Researcher: The target is a nuclear transport factor 2 family protein from a Chloroflexota bacterium, and the binder is an 84-residue minibinder.

Target sequence: MPLTGDDRSEIIVLAGRYSQSLDLRDPDGWRSCFTDDAVMEMELQELWITGDALWGLASGVTDNDDDRVSRHQPSNFVIDGDGDEATMKSYCTVVTGGSRDNPFVEPARITFQGRYEDRLRRVDGAWKIAHRKIITDWIDSDINAEVTSAQSDSSVSEAAS

Starting binder: MVRFVQLSKDPAVGPRLVVRGNEAVADEVRRRLRRILGSRAGLIEVVLEDEDPDVSDEEIIEEAERLLREVRAALEVQFGLRIR

A model of the two together, with the target as the first chain:
């Protein structure tokens, strides 16, 4: 059976829930986006994330209390499917910058440009991600330049490297 | 491309960083993994394949470190993390 307009709308909302749950650290919303057997694939790194490692990606402020703000902005959705199975291709841009305490101190900039290739399944009446493949076109390898710059400014020059 | 450090592509097994070398090299790669990925080091299991004596230990360790730094950067950007 072809996808309905309601199916396509629900799938676009799913894409939004993924991004907001991650950006706003909502672990219940994050977990709800995925099938129980879901796989997150980081294509460039050849890394597959599943299970508890996947569920924990949106859990709180875990590794540091960086007050920078990141926003995952999906767009350009191409959705195909039949019955309880669908695919979605989309772009993703991550914009990072500002500070929760002072939005004027760090300009926002693009820190990731890439796209998603997804397999989706309807499970118990809800569309969910069974597989998300993250394809990197460009990524800001200097996102922690503040740490690197502070180390460079510490009067210890890089040893002739 | 010949890889002496690579990740598993089988999602049922979970991520493995396969290191071709010796146990001392694998142990150093494990130390680098913990330093680079911090609390997320458990994402990846280092597995030794004891072969390829024509490649220096330092070259293996440097390549593993490069791969792990790329993983860290991707995790930080893709998921809004700061890994210590």
């Amino acid at each position: 059976m072809p996808l309905t307009g309601d199916d396509r709308s629900e799938i676009i909302v799913l894409a939004g829930r993924y991004s907001q749950s991650l950006d706003l650290r909502d672990p219940d919303g994050w977990r709800s986006c995925f099938t129980d057997d879901a796989v997150m694939e980081m294509e460039l790194q050849e890394l597959w994330i599943t299970g508890d490692a996947l569920w924990g990606l949106a859990s709180g402020v875990t590794d540091n209390d960086d007050d920078r703000v990141s926003r995952h902005q999906p767009s350009n959705f191409v959705i195909d499917g039949d019955g309880d199975e669908a695919t979605m291709k989309s772009y993703c841009t991550v914009v990072t910058g500002g500070s929760r305490d002072n939005p004027f101190v760090e300009p926002a900039r693009i820190t990731f440009q890439g796209r998603y290739e997804d397999r989706l399944r309807r499970v118990d009446g809800a569309w969910k991600i069974a597989h998300r493949k993250i394809i990197t076109d460009w990524i800001d390898s200097d996102i922690n330049a503040e740490v690197t710059s502070a180390q460079s400014d510490s009067s210890v020059s890089e040893a002739a490297s | 491309m010949v890889r002496f450090v690579q990740l598993s592509k089988d999602p049922a097994v979970g991520p493995r960083l396969v290191v071709r070398g010796n146990e001392a090299v694998a142990d150093e790669v494990r130390r680098r993994l913990r330093r680079i990925l911090g609390s997320r080091a458990g994402l990846i299991e280092v597995v030794l394949e004891d072969e390829d004596p024509d490649v220096s230990d330092e070259e293996i360790i440097e390549e593993a470190e490069r791969l792990l730094r790329e993983v860290r950067a991707a995790l930080e950007v893709q998921f809004g993390l700061r890994i210590r």

What does the site look like?

Modeller: It combines hydrophobic target residues, including L22, M40, M42, L47, F112 and I139, with polar ones such as Q45, E46 and N144. The binder meets it with its second helix and several loops. All structures and mutation effects here are inferred from computation rather than measured.

Researcher: What is the predicted verdict on the binder mutation L7->F?

Modeller: Beneficial, and it becomes the baseline. Leucine, on the binder's first strand, has no consistent target contact, whereas phenylalanine reaches target L47. Binder V71 also gains L47, though A74 and L75 lose contacts. The larger ring probably helps bury that hydrophobic side chain.

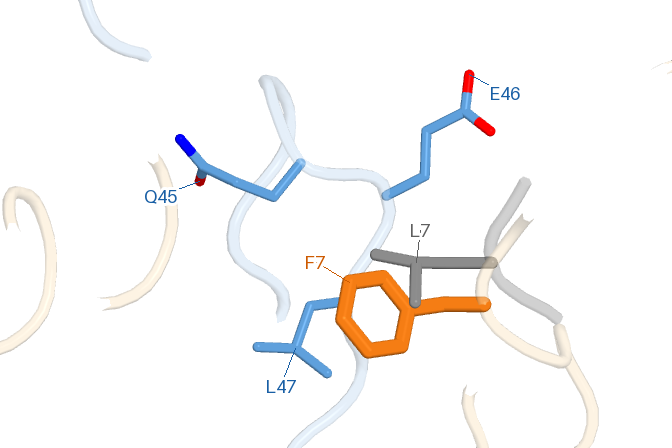
Close-up of L7->F near target Q45, E46 and L47, with the old side chain gray, the new one orange and target residues blue. In every panel, a dashed line is a polar contact in that particular model; the text goes by what most predictions agree on, which may be fewer bonds.

Researcher: Is the F7->V mutant predicted to be the better binder?

Modeller: No, it is predicted worse, so F7 stays. Valine is hydrophobic but apparently too short to reach target L47. The salt bridge from binder K9 to target E46 also disappears.

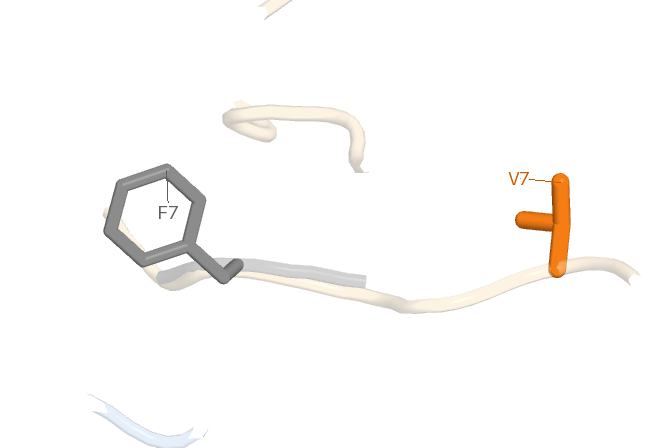
Close-up of F7->V, with the old binder laid onto the new pose and no target residue near enough to draw.

Researcher: K9->V + L67->N: gain, loss or wash?

Modeller: A large predicted loss. Valine at loop position 9 cannot form the salt bridge with target E46, and asparagine in the second helix gives up leucine's faint contact with target Q45. The lost charge pair is a plausible cause, but the mutations' effects cannot be separated.

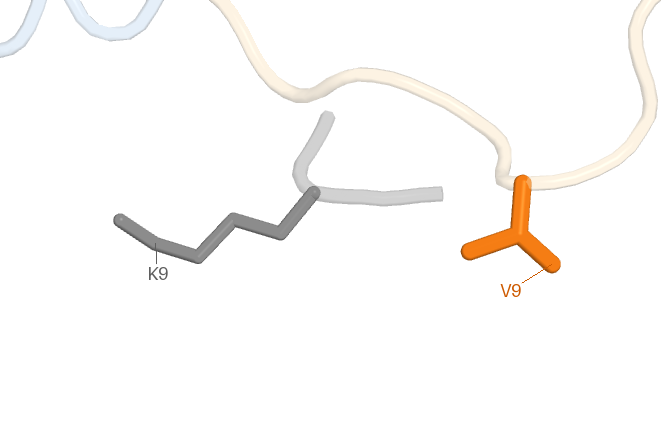
Close-up of K9->V, with the old binder laid onto the new pose and no target residue near enough to draw.

Researcher: Is binding up, down or flat after F7->Y?

Modeller: Predicted flat, so the baseline keeps phenylalanine. Tyrosine holds on to target L47 and adds Q45, while binder P15 and V71 lose L47. The ring seems to be what matters, with the hydroxyl bringing no net benefit.

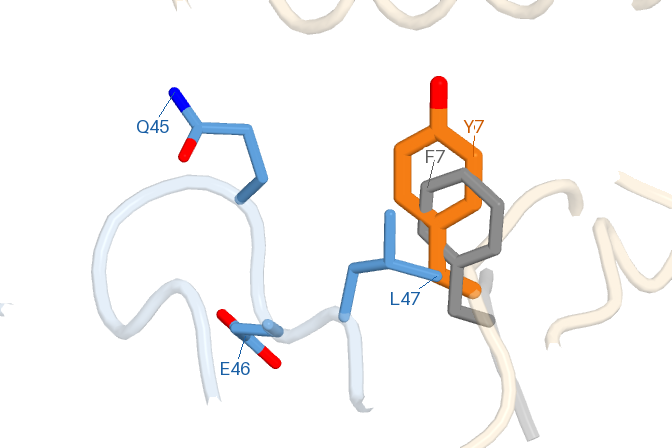
Close-up of F7->Y beside target Q45, E46 and L47.

Researcher: Is binding preserved, improved or reduced following F79->M?

Modeller: Preserved in the prediction, and the baseline stands. At the end of the second helix, phenylalanine nestles among target L22, W30, M40, M42 and L57. Methionine keeps L22, W30 and L57 but loses the rest, along with a backbone hydrogen bond to target R25. A flexible hydrophobic chain seems to fill this pocket adequately.

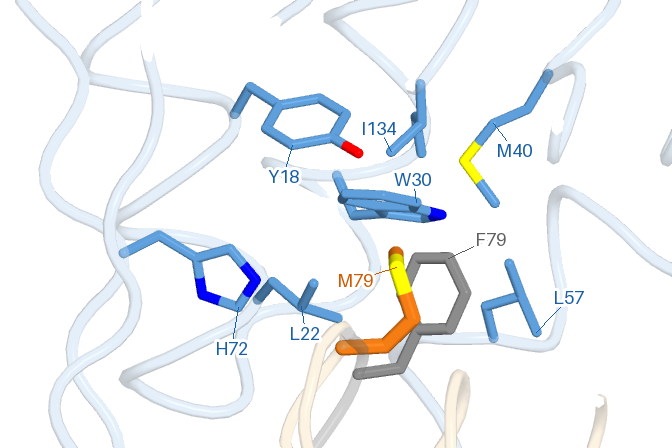
Close-up of F79->M among target residues including L22, W30, M40 and L57.

Researcher: How would a binder carrying R40->D + Q78->M fare against the baseline?

Modeller: Likely worse, so neither is kept. Aspartate at loop position 40 loses arginine's hydrogen bond to the backbone of target G56. In the second helix, methionine retains glutamine's contact with target F112 and backbone bond to H72, but trades M42 for I134. Either the charge reversal or the loss of glutamine's amide could be responsible.

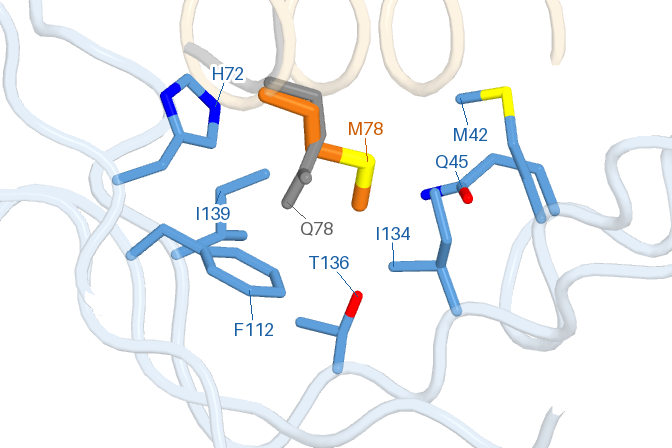
Close-up of Q78->M near target M42, H72, F112 and I134.

Researcher: What is the verdict on G14->T + P15->I?

Modeller: Predicted to be strongly detrimental. In this loop, threonine loses glycine's light contact with target W48 and T50, while isoleucine meets L47 as proline does. Binder F7 also loses L47, and K9 its salt bridge. Glycine and proline have unusual backbone preferences, so replacing both may reshape the loop and displace its neighbours.

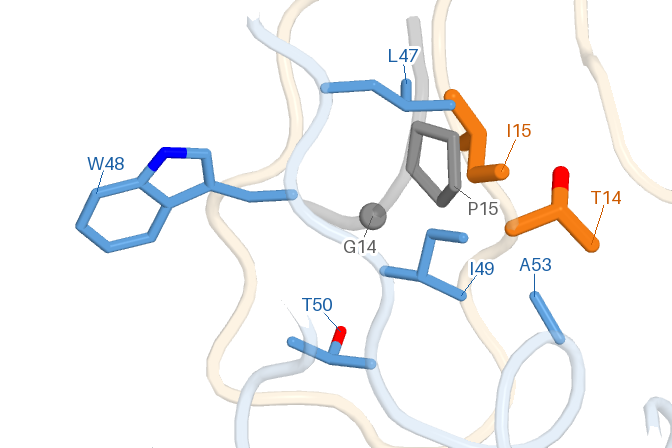
Close-up of G14->T + P15->I beside target L47, W48, I49, T50 and A53.

Researcher: Does F7->N + R84->L make a better binder?

Modeller: No, the prediction is worse. Small, polar asparagine loses target L47, and binder K9 loses its salt bridge. Leucine at the binder's tail gains target N64 where arginine has no lasting contact, and binder Q6 picks up target E46 and W48. These gains apparently fail to offset the missing ring, though neither mutation is isolated.

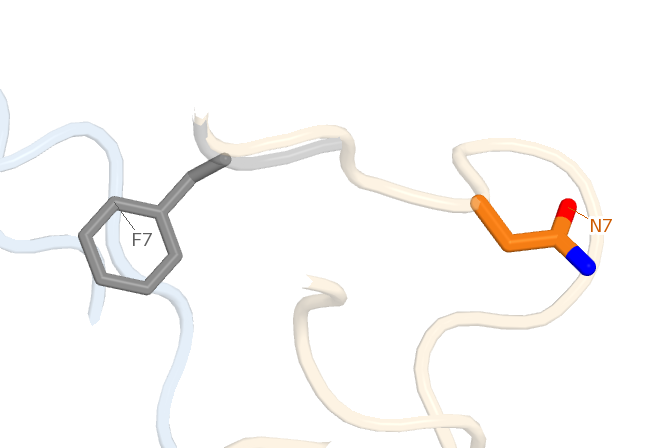
Close-up of F7->N, with the old binder laid onto the new pose and no target residue near enough to draw.

Researcher: Is R40->L a gain, a loss or a wash?

Modeller: A predicted wash, so arginine remains. The hydrogen bond to target G56 gives way to hydrophobic contact with target L57. That bond looks replaceable, so its loss alone probably does not explain the R40->D + Q78->M result.

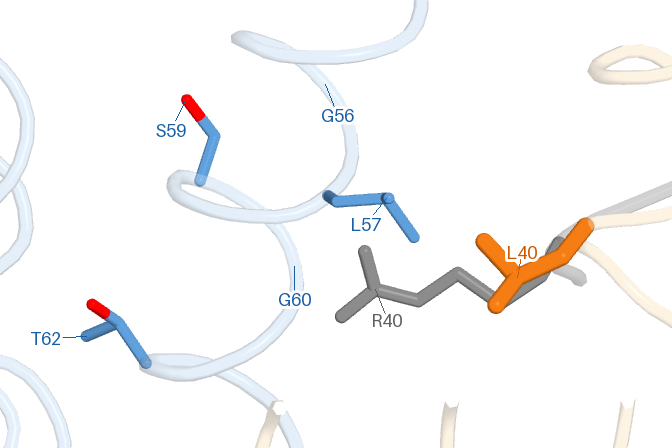
Close-up of R40->L near target G56, L57, S59, G60 and T62.

Researcher: Up, down or flat after R40->I + V77->M?

Modeller: Computed binding is flat, and neither is adopted. Isoleucine drops the bond to target G56 and only grazes L57. In the second helix, methionine keeps valine's contacts with target T111 and I139 but loses F112 and I143. Binder K9 and E76 lose polar bonds, while F79 and L81 gain target V61, which may compensate.

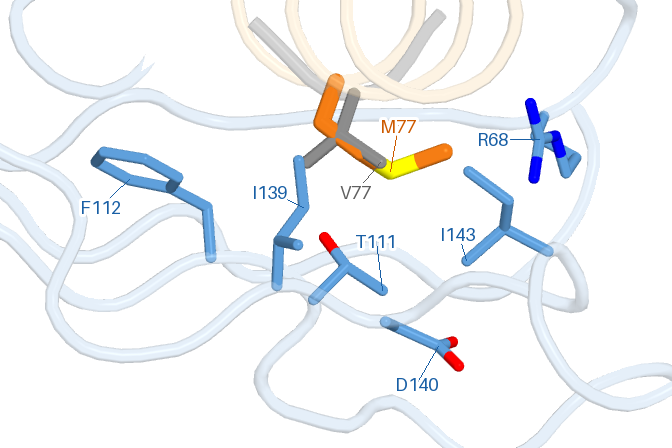
Close-up of V77->M near target T111, F112, I139 and I143.

Researcher: Does L67->I preserve, improve or reduce binding?

Modeller: It is expected to preserve it, leaving the baseline unchanged. Leucine only brushes target Q45, and isoleucine makes no regular contact. This helix position seems peripheral, which points tentatively to K9 in the K9->V + L67->N mutant.

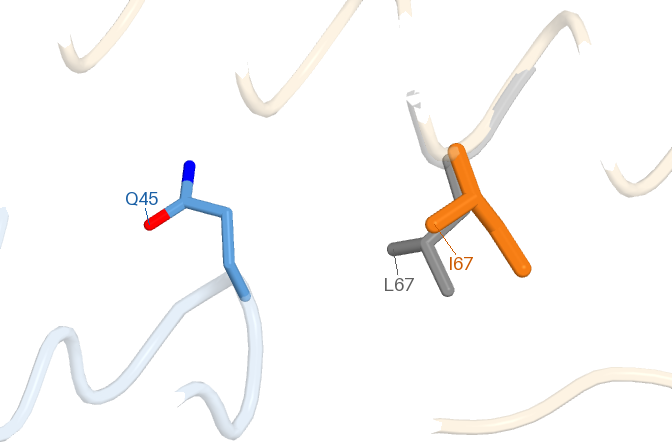
Close-up of L67->I near target Q45.

Researcher: How would V71->T fare?

Modeller: Likely on par with the baseline, which keeps valine. Threonine is similar in shape but more polar, and this helix residue's contacts with target Q45 and L47 fade. Binder L75 gains target M42, perhaps making up the difference.

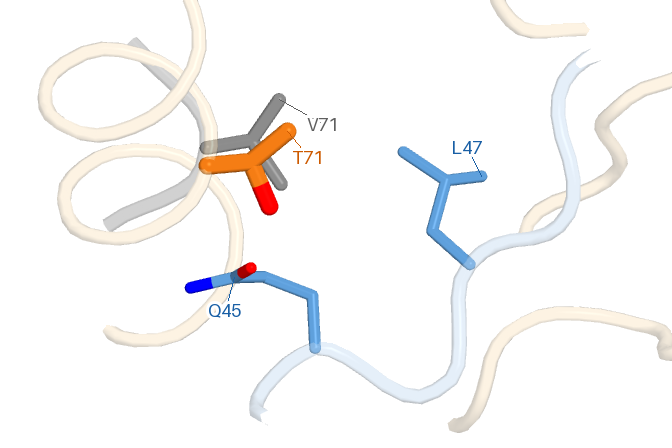
Close-up of V71->T beside target Q45 and L47.

Researcher: And the verdict on R40->K + A74->I?

Modeller: Predicted to be strongly beneficial, and both join F7 in the baseline. Lysine keeps the positive charge but only skims target G56, without the hydrogen bond. In the second helix, alanine touches target M42, whereas isoleucine spans M42 and I139. Binder E70 also gains a hydrogen bond to target Q45. Better filling of a hydrophobic gap is a reasonable explanation, but neither mutation appears alone, so the credit belongs to the pair.

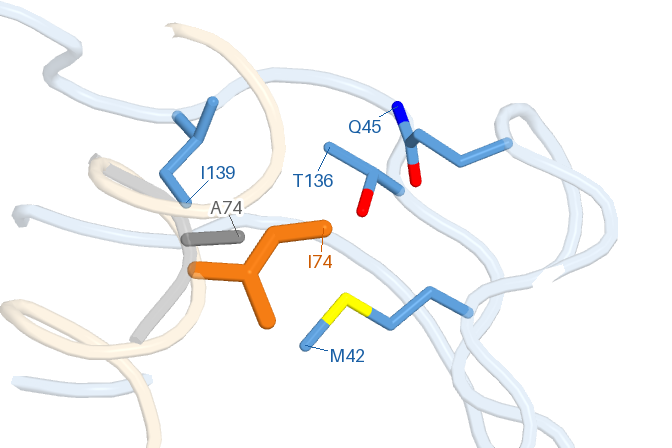
Close-up of A74->I among target M42, Q45, T136 and I139.

Researcher: Is K9->Y + Q78->S predicted to bind better?

Modeller: No, far worse. Tyrosine lies against target W48 and T50 but forfeits the E46 salt bridge. Serine keeps the backbone bond to target H72, yet loses glutamine's contacts with F112 and I134 and its hydrogen bond to Y116. A broken charge pair and an underfilled pocket could both contribute.

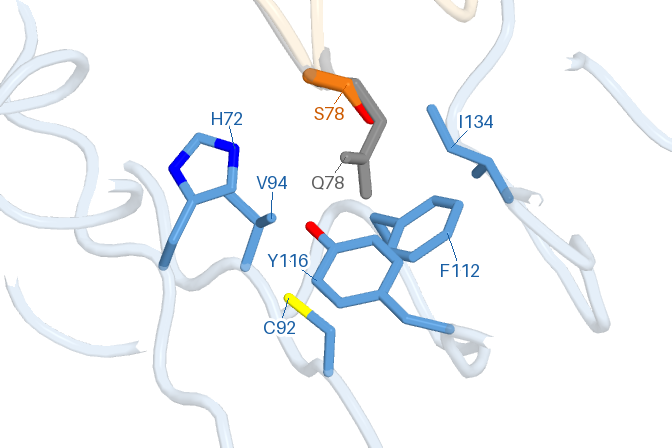
Close-up of Q78->S near target H72, F112, Y116 and I134.

Researcher: Gain, loss or wash for F7->I + L81->D?

Modeller: A predicted loss. Isoleucine retains target L47 but not Q45, and binder K9 loses its salt bridge. Aspartate, in the loop after the second helix, stays loosely by target N144 but gives up leucine's slight contact with L57. Removing the ring or adding a charge near hydrophobic surface could each hurt.

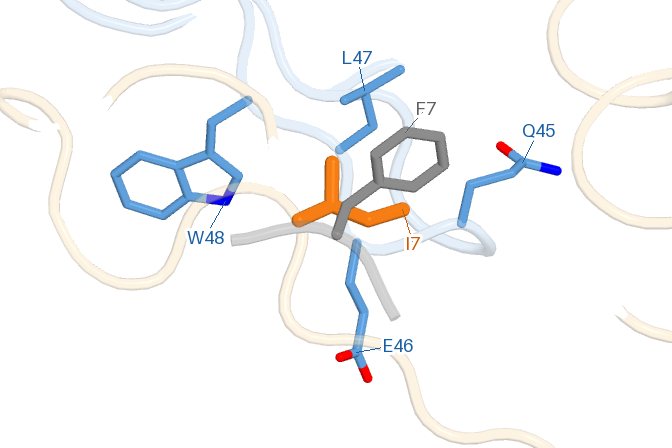
Close-up of F7->I beside target Q45, E46, L47 and W48.

Researcher: Is binding up, down or flat after F7->L?

Modeller: Predicted down, so F7 stays. Leucine touches target Q45 and L47 just as phenylalanine does, and binder R3 even gains a salt bridge with target E46. The contacts don't explain the drop, although it fits a preference for an aromatic ring.

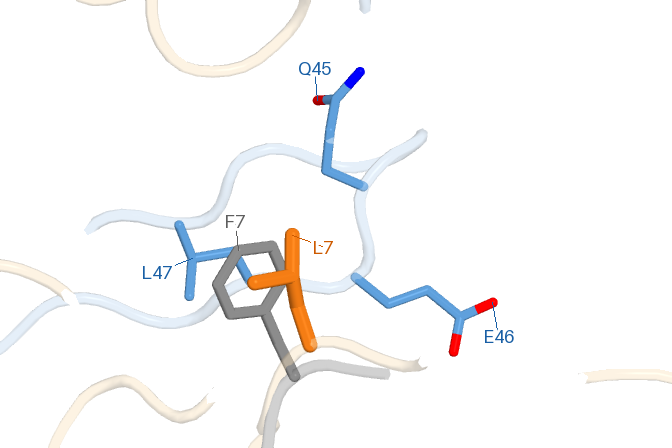
Close-up of F7->L beside target Q45, E46 and L47.

Researcher: Is binding preserved, improved or reduced with V71->T + I74->R?

Modeller: Greatly reduced in the prediction. Threonine loses target M42 and loosens on L47. Arginine keeps target I139 but exchanges M42 for L44 and Q45. Because V71->T alone is neutral on the earlier baseline, the likelier cause is placing a long, charged side chain against this hydrophobic patch.

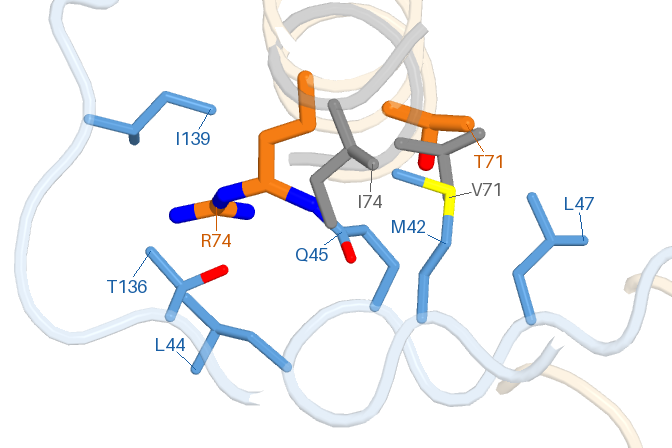
Close-up of V71->T + I74->R near target M42, L44, Q45, L47 and I139.

Researcher: Which design is best overall?

Modeller: The one carrying L7->F + R40->K + A74->I. It is predicted to bind far better than the start, with a confidently modelled interface.

Final binder: MVRFVQFSKDPAVGPRLVVRGNEAVADEVRRRLRRILGSKAGLIEVVLEDEDPDVSDEEIIEEAERLLREVRAILEVQFGLRIR

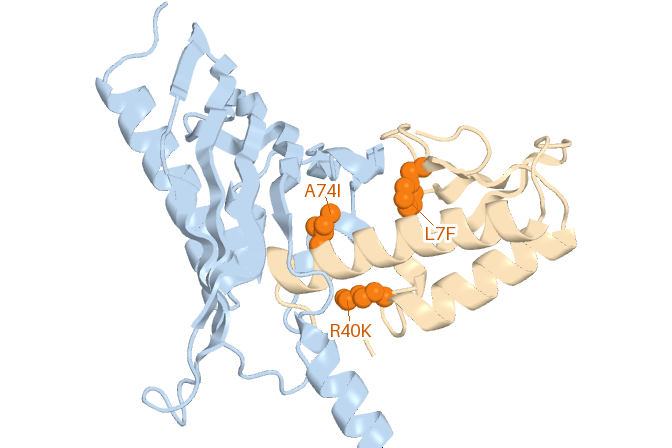
The whole final complex, with the target pale blue, the binder pale orange and side chains that differ from the start shown as orange spheres.

Researcher: So what does this target want from a binder?

Modeller: The predictions favor a largely hydrophobic face on the second helix. Binder I74, which arrives together with K40, spans target M42 and I139, V77 meets target F112 and I143, and phenylalanine or methionine at 79 fills the pocket by target L22, W30 and L57. Binder Q78 adds both packing and a hydrogen bond to target Y116.

They also favor an aromatic ring at binder position 7 against target L47, lysine at 9 opposite target E46, and the G14 and P15 loop left intact. Binder positions 40, 67 and 71 tolerate some substitution.

They disfavor aliphatic or small polar residues at 7. On the less certain evidence of paired mutations, they also argue against arginine at 74, aspartate at 40 or 81, and replacing K9 or Q78.